# Edits to a nanobody designed against a Saccharospirillaceae acylphosphatase

## The starting design

The starting design was a 124-residue nanobody (VHH) modelled against a helix and the neighbouring strands of an acylphosphatase from Saccharospirillaceae. All structures and binding effects were computed rather than measured.

Target sequence: MLCMKAWVYGKVQGVGYRMYCRKRARELGVAGYAQNLPDGRVEVLMYGEEDALSAMIDSLHEGPRFSQVLGVDVERVSTGETPPQGFMTG

Starting nanobody: QVQLVESGGGLVQAGDSLTLSCAASGRTDSLLIVGWFRQHPGKEREFVASIKIYGGTTYYADSVKGRFTISRDDVKNMVYLQMNSLKPEDTAVYYCAALRSSINPANPDAFEYWGQGTQVTVSS

The predicted pose of the binder on its target:
């Protein structure tokens, strides 16, 4: 299991991006969250198997219809004491 | 702030094998793809091979499929290019390159970080 955080920028708020992330995460067995940031980015926490995270990151670069993803910055992170369960939107 | 250093280049005979290494240092946790490009004299850089850091998917130019193998050692932050059955037309400067996106694994214009290159010369 691997934990990663991503920051997605472009036209990514108000276009269904967080719900797209939730749907893809559920399909891939990825836990975490997708959260709009005040600066217009979407922050995505991802916890899962390495192959699932690779596929999730590919999905982040694509995004849903009407989004325009200009980039995705990723970082490996620790989960803390309790790994996330399920995938939440904020 | 990613630094890439290639090694393992040299002069070999046609049919020989050679292994190139790429050592990555700095903030490497943001990298998603590492690959190899080569530049023949008087030509633009062309794609050779690349690998996804997570999941390990590999990509190859048609001209090297079956002869070259890209691999990595996650613990050492090393990416290798095993080059078998070398031909004189493989003579080039080989560059390690890296990128923070997962969707442009073969486009040199998408790669953000580049090494200084290592010469591979294959004599007949």
């Amino acid at each position: 299991m691997l934990c990663m955080k991503a920051w997605v920028y472009g036209k990514v708020q108000g276009v269904g991006y967080r719900m797209y992330c939730r749907k893809r995460a559920r399909e891939l067995g990825v836990a975490g969250y997708a959260q709009n940031l005040p600066d217009g980015r979407v922050e995505v926490l991802m916890y899962g198997e390495e192959d699932a995270l690779s596929a999730m990151i590919d999905s982040l670069h694509e995004g849903p219809r009407f989004s325009q993803v200009l980039g995705v910055d990723v970082e490996r992170v620790s989960t803390g004491e309790t790994p996330p369960q399920g995938f939440m939107t904020g | 702030q990613v630094q890439l250093v290639e090694s393992g280049g040299g002069l070999v005979q046609a049919g020989d094998s050679l292994t190139l290494s790429c050592a990555a240092s700095g903030r490497t946790d943001s990298l998603l793809i590492v690959g190899w490009f080569r530049q023949h004299p008087g030509k633009e850089r062309e794609f050779v091979a690349s690998i996804k850091i997570y999941g390990g998917t590999t990509y190859y130019a048609d001209s090297v499929k079956g002869r070259f193998t890209i691999s990595r050692d996650d613990v050492k932050n090393m990416v290798y290019l095993q080059m078998n059955s070398l031909k004189p037309e493989d003579t080039a400067v080989y560059y390690c390159a890296a990128l923070r996106s997962s969707i442009n694994p073969a486009n040199p214009d998408a790669f953000e970080y580049w090494g200084q290159g290592t010469q591979v010369t294959v004599s007949s």

Residues were numbered sequentially along each chain, not by an antibody convention.

All three binding loops met the target. In CDR1, L32 lay against target I57 and V74, and R27 formed a salt bridge with target E75, which also had the binder's like-charged D29 nearby. In CDR2, Y54 rested on target L2, M4 and E50, and K52 paired with target D58. The backbones of binder Y54 and G55 hydrogen-bonded to target S54 and E50, respectively, and framework R72 also paired with that glutamate. In CDR3, S101, S102 and I103 gathered around target H61, while R100 formed a salt bridge with target D73.

Each trial was made on, and compared with, the best design so far, called the template.

## Trial 1: D29W

With D29W, predicted binding to the target went down. Binder D29 had sat close to target E75, so the edit removed a possible repulsion, but the variant could not be placed reliably on the target. The large indole may have cost more to accommodate than the lost charge repaid. The starting design remained the template.

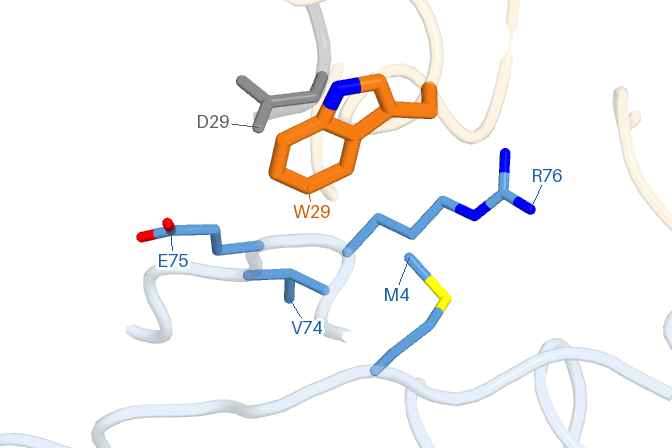
D29W is shown near target M4, V74, E75 and R76, with the old side chain in gray, the new one in orange and target residues in blue. Only one of the repeated predictions is pictured each time, with dashes for its possible hydrogen bonds; the description keeps to bonds found in a majority of the models.

## Trial 2: Y54A

Following Y54A, the nanobody was predicted to bind more weakly. The tyrosine had covered target L2, M4 and E50, and no dependable binding arrangement emerged with alanine. A methyl group cannot shield leucine and methionine side chains as an aromatic ring can, so lost packing was the likely cause. The edit was dropped.

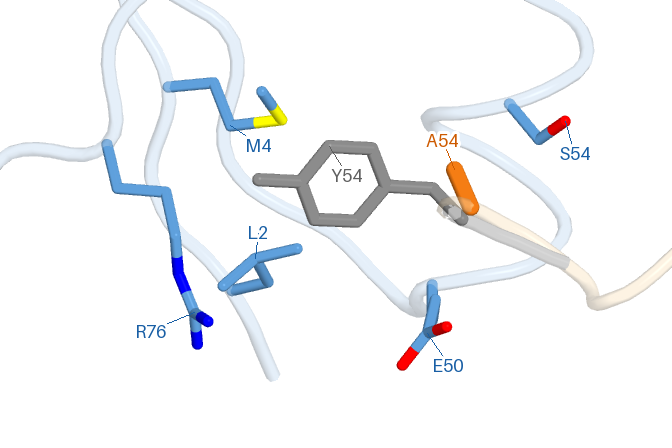
Y54A is shown near target L2, M4, E50 and S54, with the variant laid onto the template's pose.

## Trial 3: Y54F + R100S

Computed binding, given Y54F + R100S, dropped. Phenylalanine retained the ring that had faced target L2 and M4 but lacked the hydroxyl, while serine could not reproduce the salt bridge from binder R100 to target D73. The variant's position was uncertain, and the loss could not be assigned to either edit. Neither was kept.

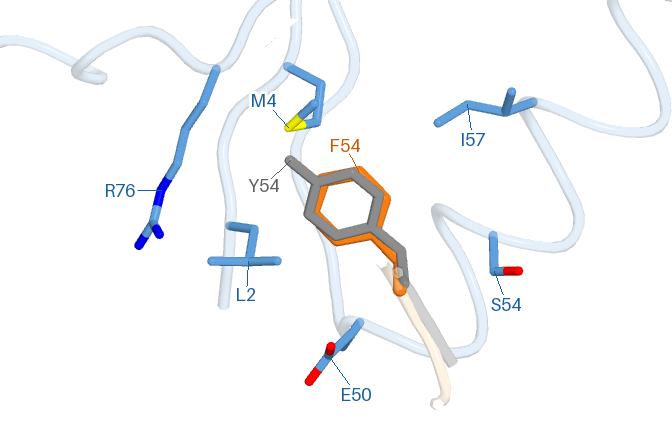
Y54F is shown with target L2, M4, E50 and S54.

## Trial 4: S101Y

When S101Y was made, expected binding went down. Binder S101 had hydrogen-bonded to target H61, whereas the tyrosine's contacts could not be established. Tyrosine carries its hydroxyl much farther from the backbone, so it may have overshot the histidine or crowded the loop. The template was unchanged.

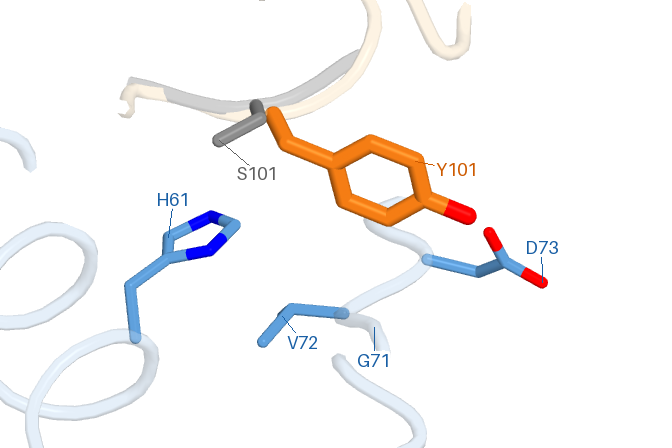
S101Y is shown beside target H61, G71, V72 and D73.

## Trial 5: L32D + S102P

Following L32D + S102P, the modelled nanobody bound more weakly and had no well-defined orientation. Aspartate put a charge where binder L32 had met the hydrophobic target residues I57 and V74. Proline constrained the CDR3 backbone and replaced a serine that had hydrogen-bonded to target D58 and H61. Either edit could have caused the decline, and both were discarded.

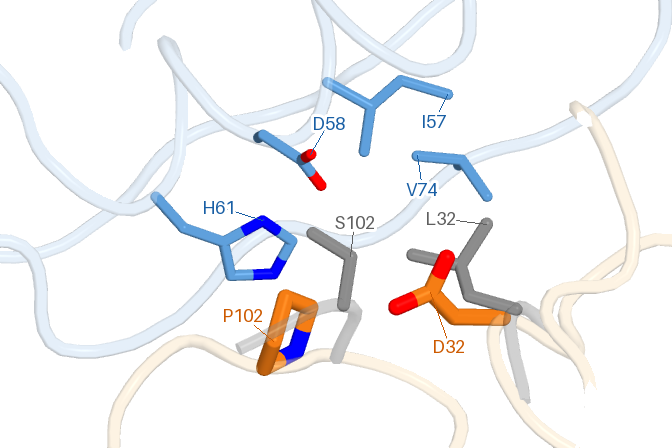
L32D + S102P is shown near target I57, D58, H61 and V74, with the variant overlaid on the template's pose.

## Trial 6: S102R + A106R

Predicted binding, given S102R + A106R, rose sharply. Where binder S102 had offered only hydrogen bonds to target D58 and H61, R102 lay along the target helix. It formed a salt bridge with target D58, rested against target I57 and H61, and hydrogen-bonded to both the side chain and backbone of target S54. Its own backbone bonded to target H61.

Arginine appeared to suit this surface because its long stem could cover nonpolar atoms while its charged tip reached acidic and polar groups. Binder position 106 made no lasting contact before or after. The contacts therefore pointed to S102R, although the edits were not tested separately. Both entered the new template.

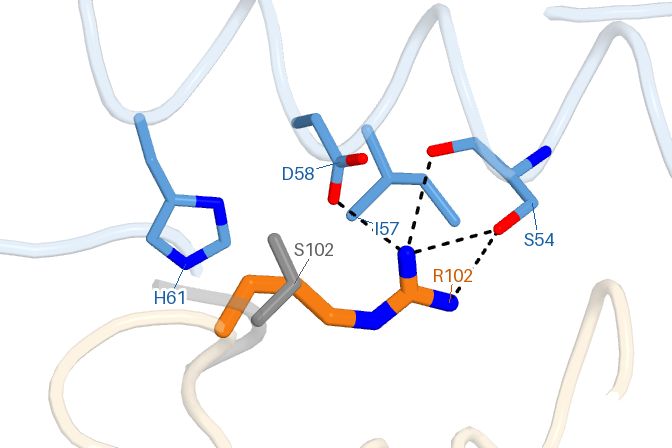
S102R is shown against target S54, I57, D58 and H61.

## Trial 7: Y54T + R102G

With Y54T + R102G, computed binding went down steeply, and no reliable complex was obtained. Threonine replaced the ring over target L2, M4, E50 and S54, while glycine removed the entire side chain that had run along the helix and paired with target D58. Two major contact patches were probably weakened at once, in unknown proportions. The template was retained.

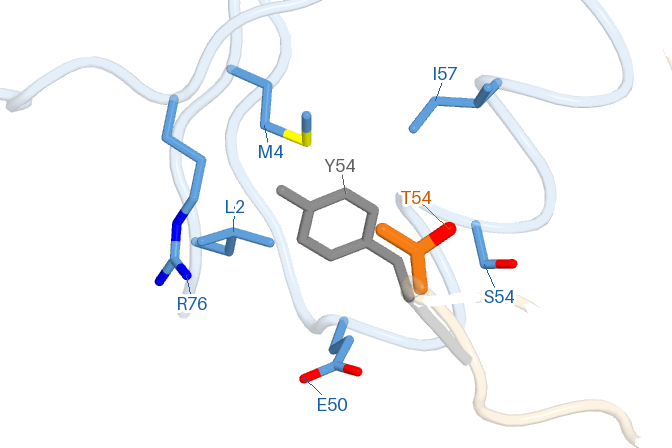
Y54T is shown near target L2, M4, E50 and S54, with the variant placed in the template's pose.

## Trial 8: S101H + R102F

Following S101H + R102F, the nanobody was expected to bind far more weakly. In this template binder S101 only grazed target H61, whereas R102 engaged the helix extensively. Phenylalanine could in principle cover target I57, but its ring could neither pair with target D58 nor replace the hydrogen bonds to target S54. Histidine may also have crowded the loop. Both explanations remained inferences because the variant's placement was unresolved, and the edits were set aside.

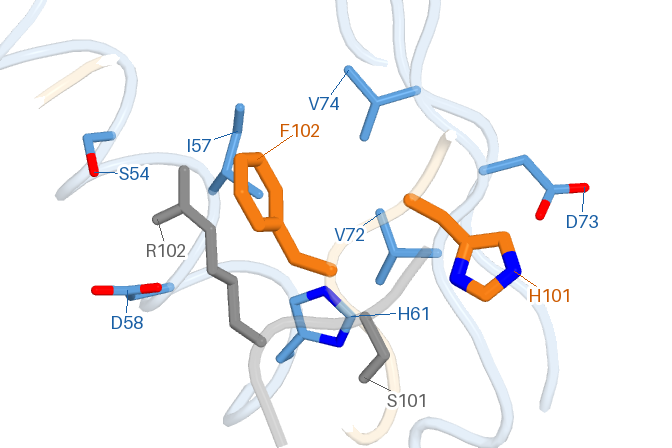
S101H + R102F is shown with target S54, I57, D58, H61 and V72.

## Trial 9: E112D

Modelled binding, given E112D, dropped. Neither glutamate nor aspartate at this CDR3 position contacted the target consistently, yet the interface shifted. Binder R100 gained a salt bridge with target D73, and the backbone of binder S101 bonded to target H61 and the backbone of target V72. Meanwhile, binder L32 lost contact with target I57, binder R72 lost its salt bridge with target E50, and binder R102 lost its bond to the backbone of target S54.

Shortening the side chain by one carbon thus seemed to act indirectly, perhaps through loop shape, with the new contacts failing to repay those lost. E112 was kept.

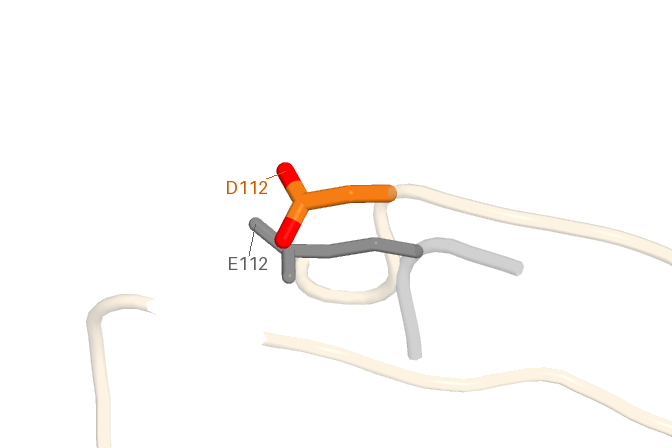
E112D is shown with no target residue close enough to be drawn.

## Trial 10: R27F + G55R

When R27F + G55R was introduced, predicted binding went down greatly, leaving no trustworthy arrangement of the two proteins. Phenylalanine could not preserve the salt bridge from binder R27 to target E75. Binder G55 had approached target E50 closely enough for a backbone hydrogen bond, so arginine may have lacked room there despite its complementary charge. The two effects could not be separated, and neither edit was carried forward.

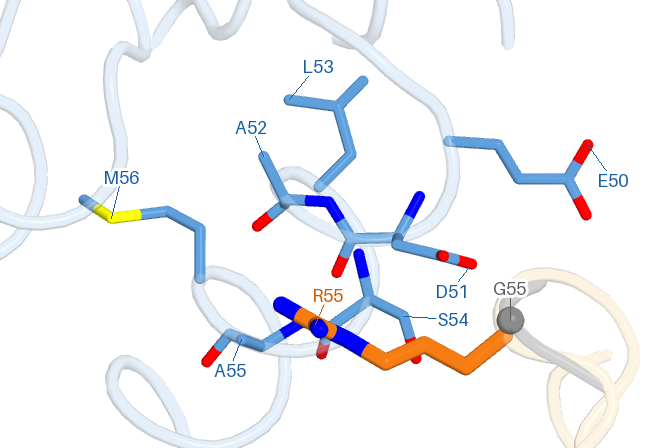
G55R is shown near target E50, D51 and S54, with the variant superimposed on the template's pose.

## Trial 11: L32M + G55Y

Following L32M + G55Y, the nanobody was predicted to bind much more weakly, and its new contacts could not be defined. Methionine preserved the hydrophobic character of the position facing target I57 and V74, though with a different shape. Tyrosine was the more drastic change, adding a ring where the binder backbone had met target E50. As in trial 10, crowding at binder position 55 was plausible but not isolated. Both edits were dropped.

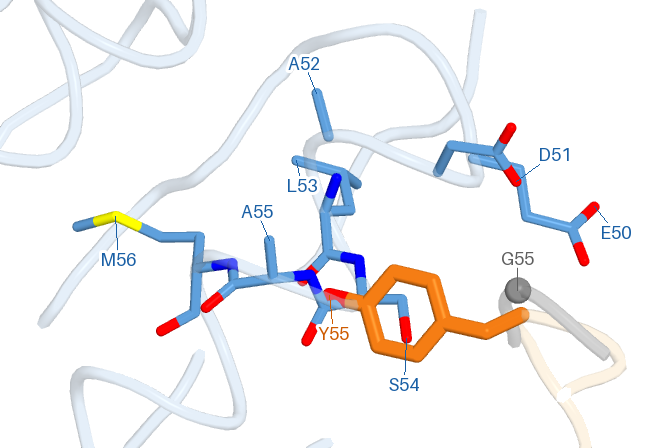
G55Y is shown near target E50, D51 and S54, with the variant laid onto the template's pose.

## Trial 12: D29Q + R102T

Expected binding, given D29Q + R102T, dropped sharply, and the variant found no clear position on the target. Binder D29 had rested against target R76 in this template, and glutamine removed a negative charge beside that arginine. Threonine at binder position 102 was uncharged and probably too short to span the helix from target S54 to H61. The result fitted a need for R102, although D29Q may have contributed. The template stood.

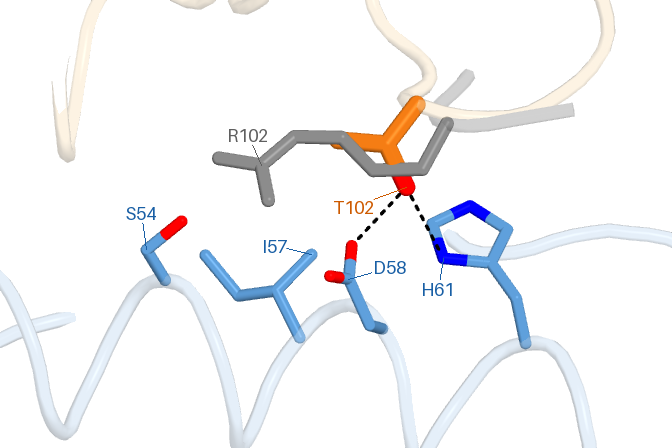
R102T is shown beside target S54, I57, D58 and H61.

## Trial 13: V34M + I103R

With V34M + I103R, computed binding went up. Binder I103 had simply leaned on target H61, whereas R103 hydrogen-bonded to the backbones of target H61 and V69. Arginine's reach and multiple donors suit exposed backbone carbonyls, which may explain the gain. Binder position 34 had no persistent target contact as valine or methionine, but an effect within the nanobody could not be excluded. Both edits joined the template.

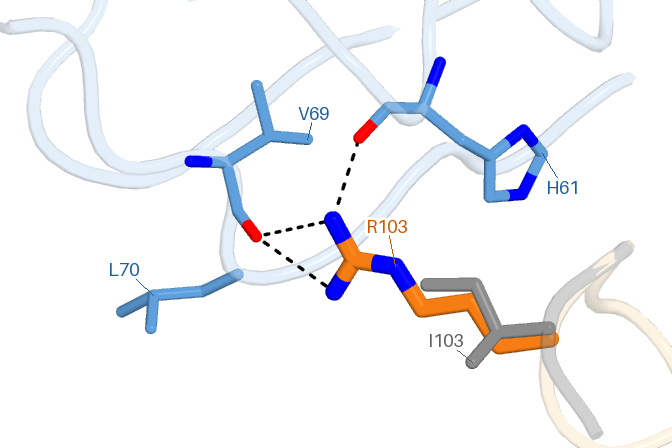
I103R is shown with target H61, V69 and L70.

## Trial 14: R102F + R103H

Following R102F + R103H, the modelled nanobody bound far more weakly and could not be positioned with confidence. Phenylalanine again removed the charge that had paired with target D58. Histidine can donate a hydrogen bond, but it may have been too short to reach the backbones of target H61 and V69. The share of each edit was unknown, and both arginines were retained.

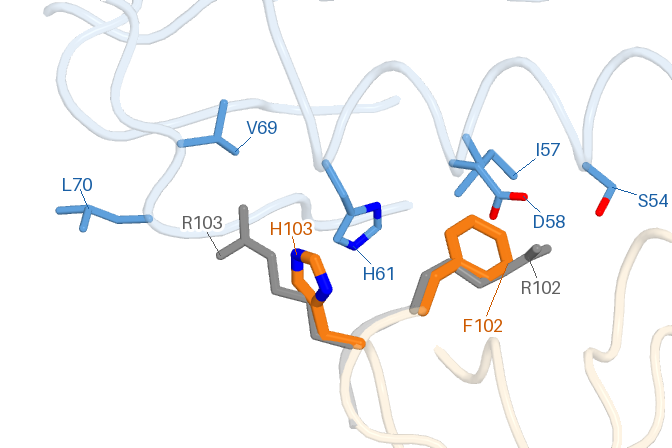
R102F + R103H is shown near target S54, I57, D58, H61 and V69, with the variant overlaid on the template's pose.

## Trial 15: S30T

Predicted binding, given S30T, rose. Serine and threonine at this CDR1 position both only brushed target V74, so the local contacts did not explain the gain. Nearby, binder R27 recovered the salt bridge with target E75 seen in earlier designs. The branched threonine may have steadied the loop in a shape that favored this pairing. The edit was adopted.

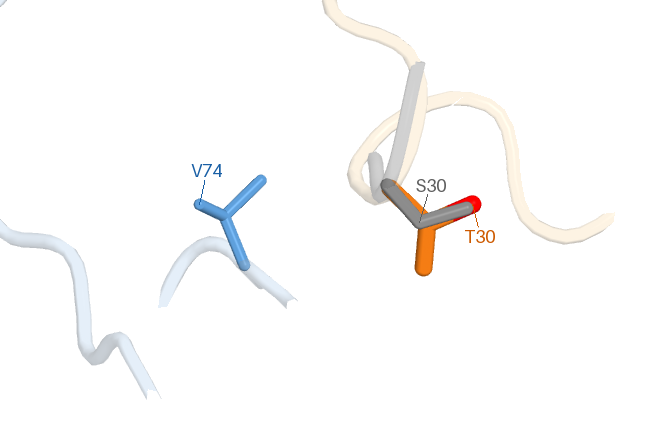
S30T is shown next to target V74.

## Trial 16: Y54T

When Y54T was made alone, expected binding went down steeply. Binder Y54 had covered target L2, M4, E50 and S54, and the threonine variant had no reliable placement. Together with Y54A, this suggested that a small side chain could not fill the space between the target's strand and helix, even with a hydroxyl. The tyrosine was kept.

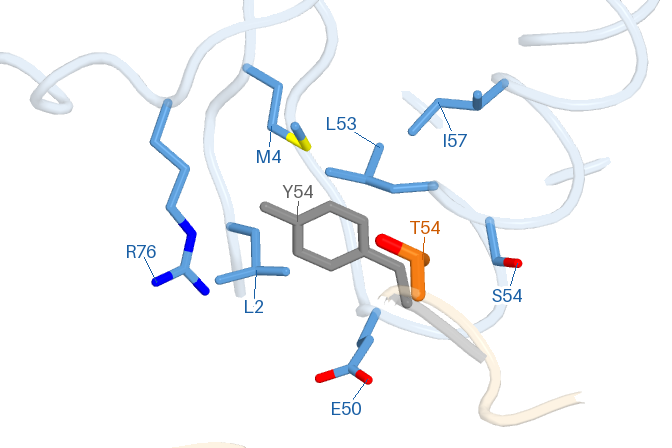
Y54T is shown near target L2, M4, E50, S54 and I57, with the variant placed in the template's pose.

## The final design: S30T + V34M + S102R + I103R + A106R

The best design came from trial 15. It was predicted to bind far better than the starting nanobody, and its interface was modelled with confidence.

Final nanobody: QVQLVESGGGLVQAGDSLTLSCAASGRTDTLLIMGWFRQHPGKEREFVASIKIYGGTTYYADSVKGRFTISRDDVKNMVYLQMNSLKPEDTAVYYCAALRSRRNPRNPDAFEYWGQGTQVTVSS

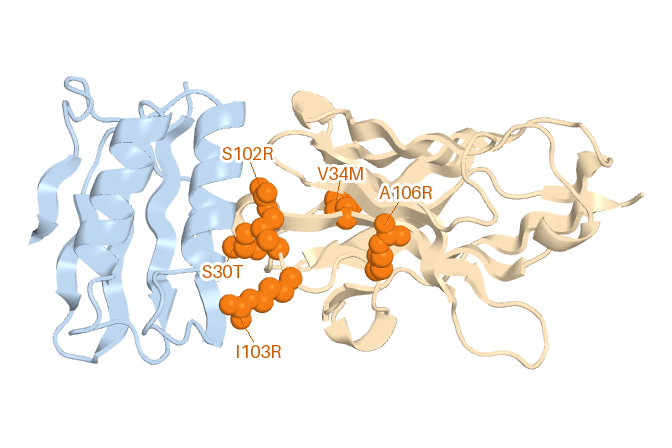
The whole final complex is shown with the target in pale blue, the binder in pale orange and the side chains that differ from the start as orange spheres.

## What the predictions favored against this target

The predictions favored an aromatic anchor in CDR2 and long, basic side chains in CDR3. Binder Y54 covered the patch around target L2 and M4. Binder R102 combined packing on the helix with a salt bridge to target D58, and binder R103 reached the backbones of target H61 and V69. Support for these arginines came from their contacts and from paired edits, so the roles of the accompanying M34 and R106 remained open.

Around this core, the best design kept hydrophobic L32 against target I57 and V74, and glycine at position 55 beside target E50. Its basic R27, K52 and R72 met target E75, D58 and E50, respectively. Threonine was preferred to serine at binder position 30, and glutamate to aspartate at 112, despite little or no direct contact.

The clearest things to avoid in the binder were small side chains at 54 and the bulky aromatics tried at 29 and 101. Paired edits also argued, less directly, against replacing R102, adding bulk at 55 or placing a negative charge at 32.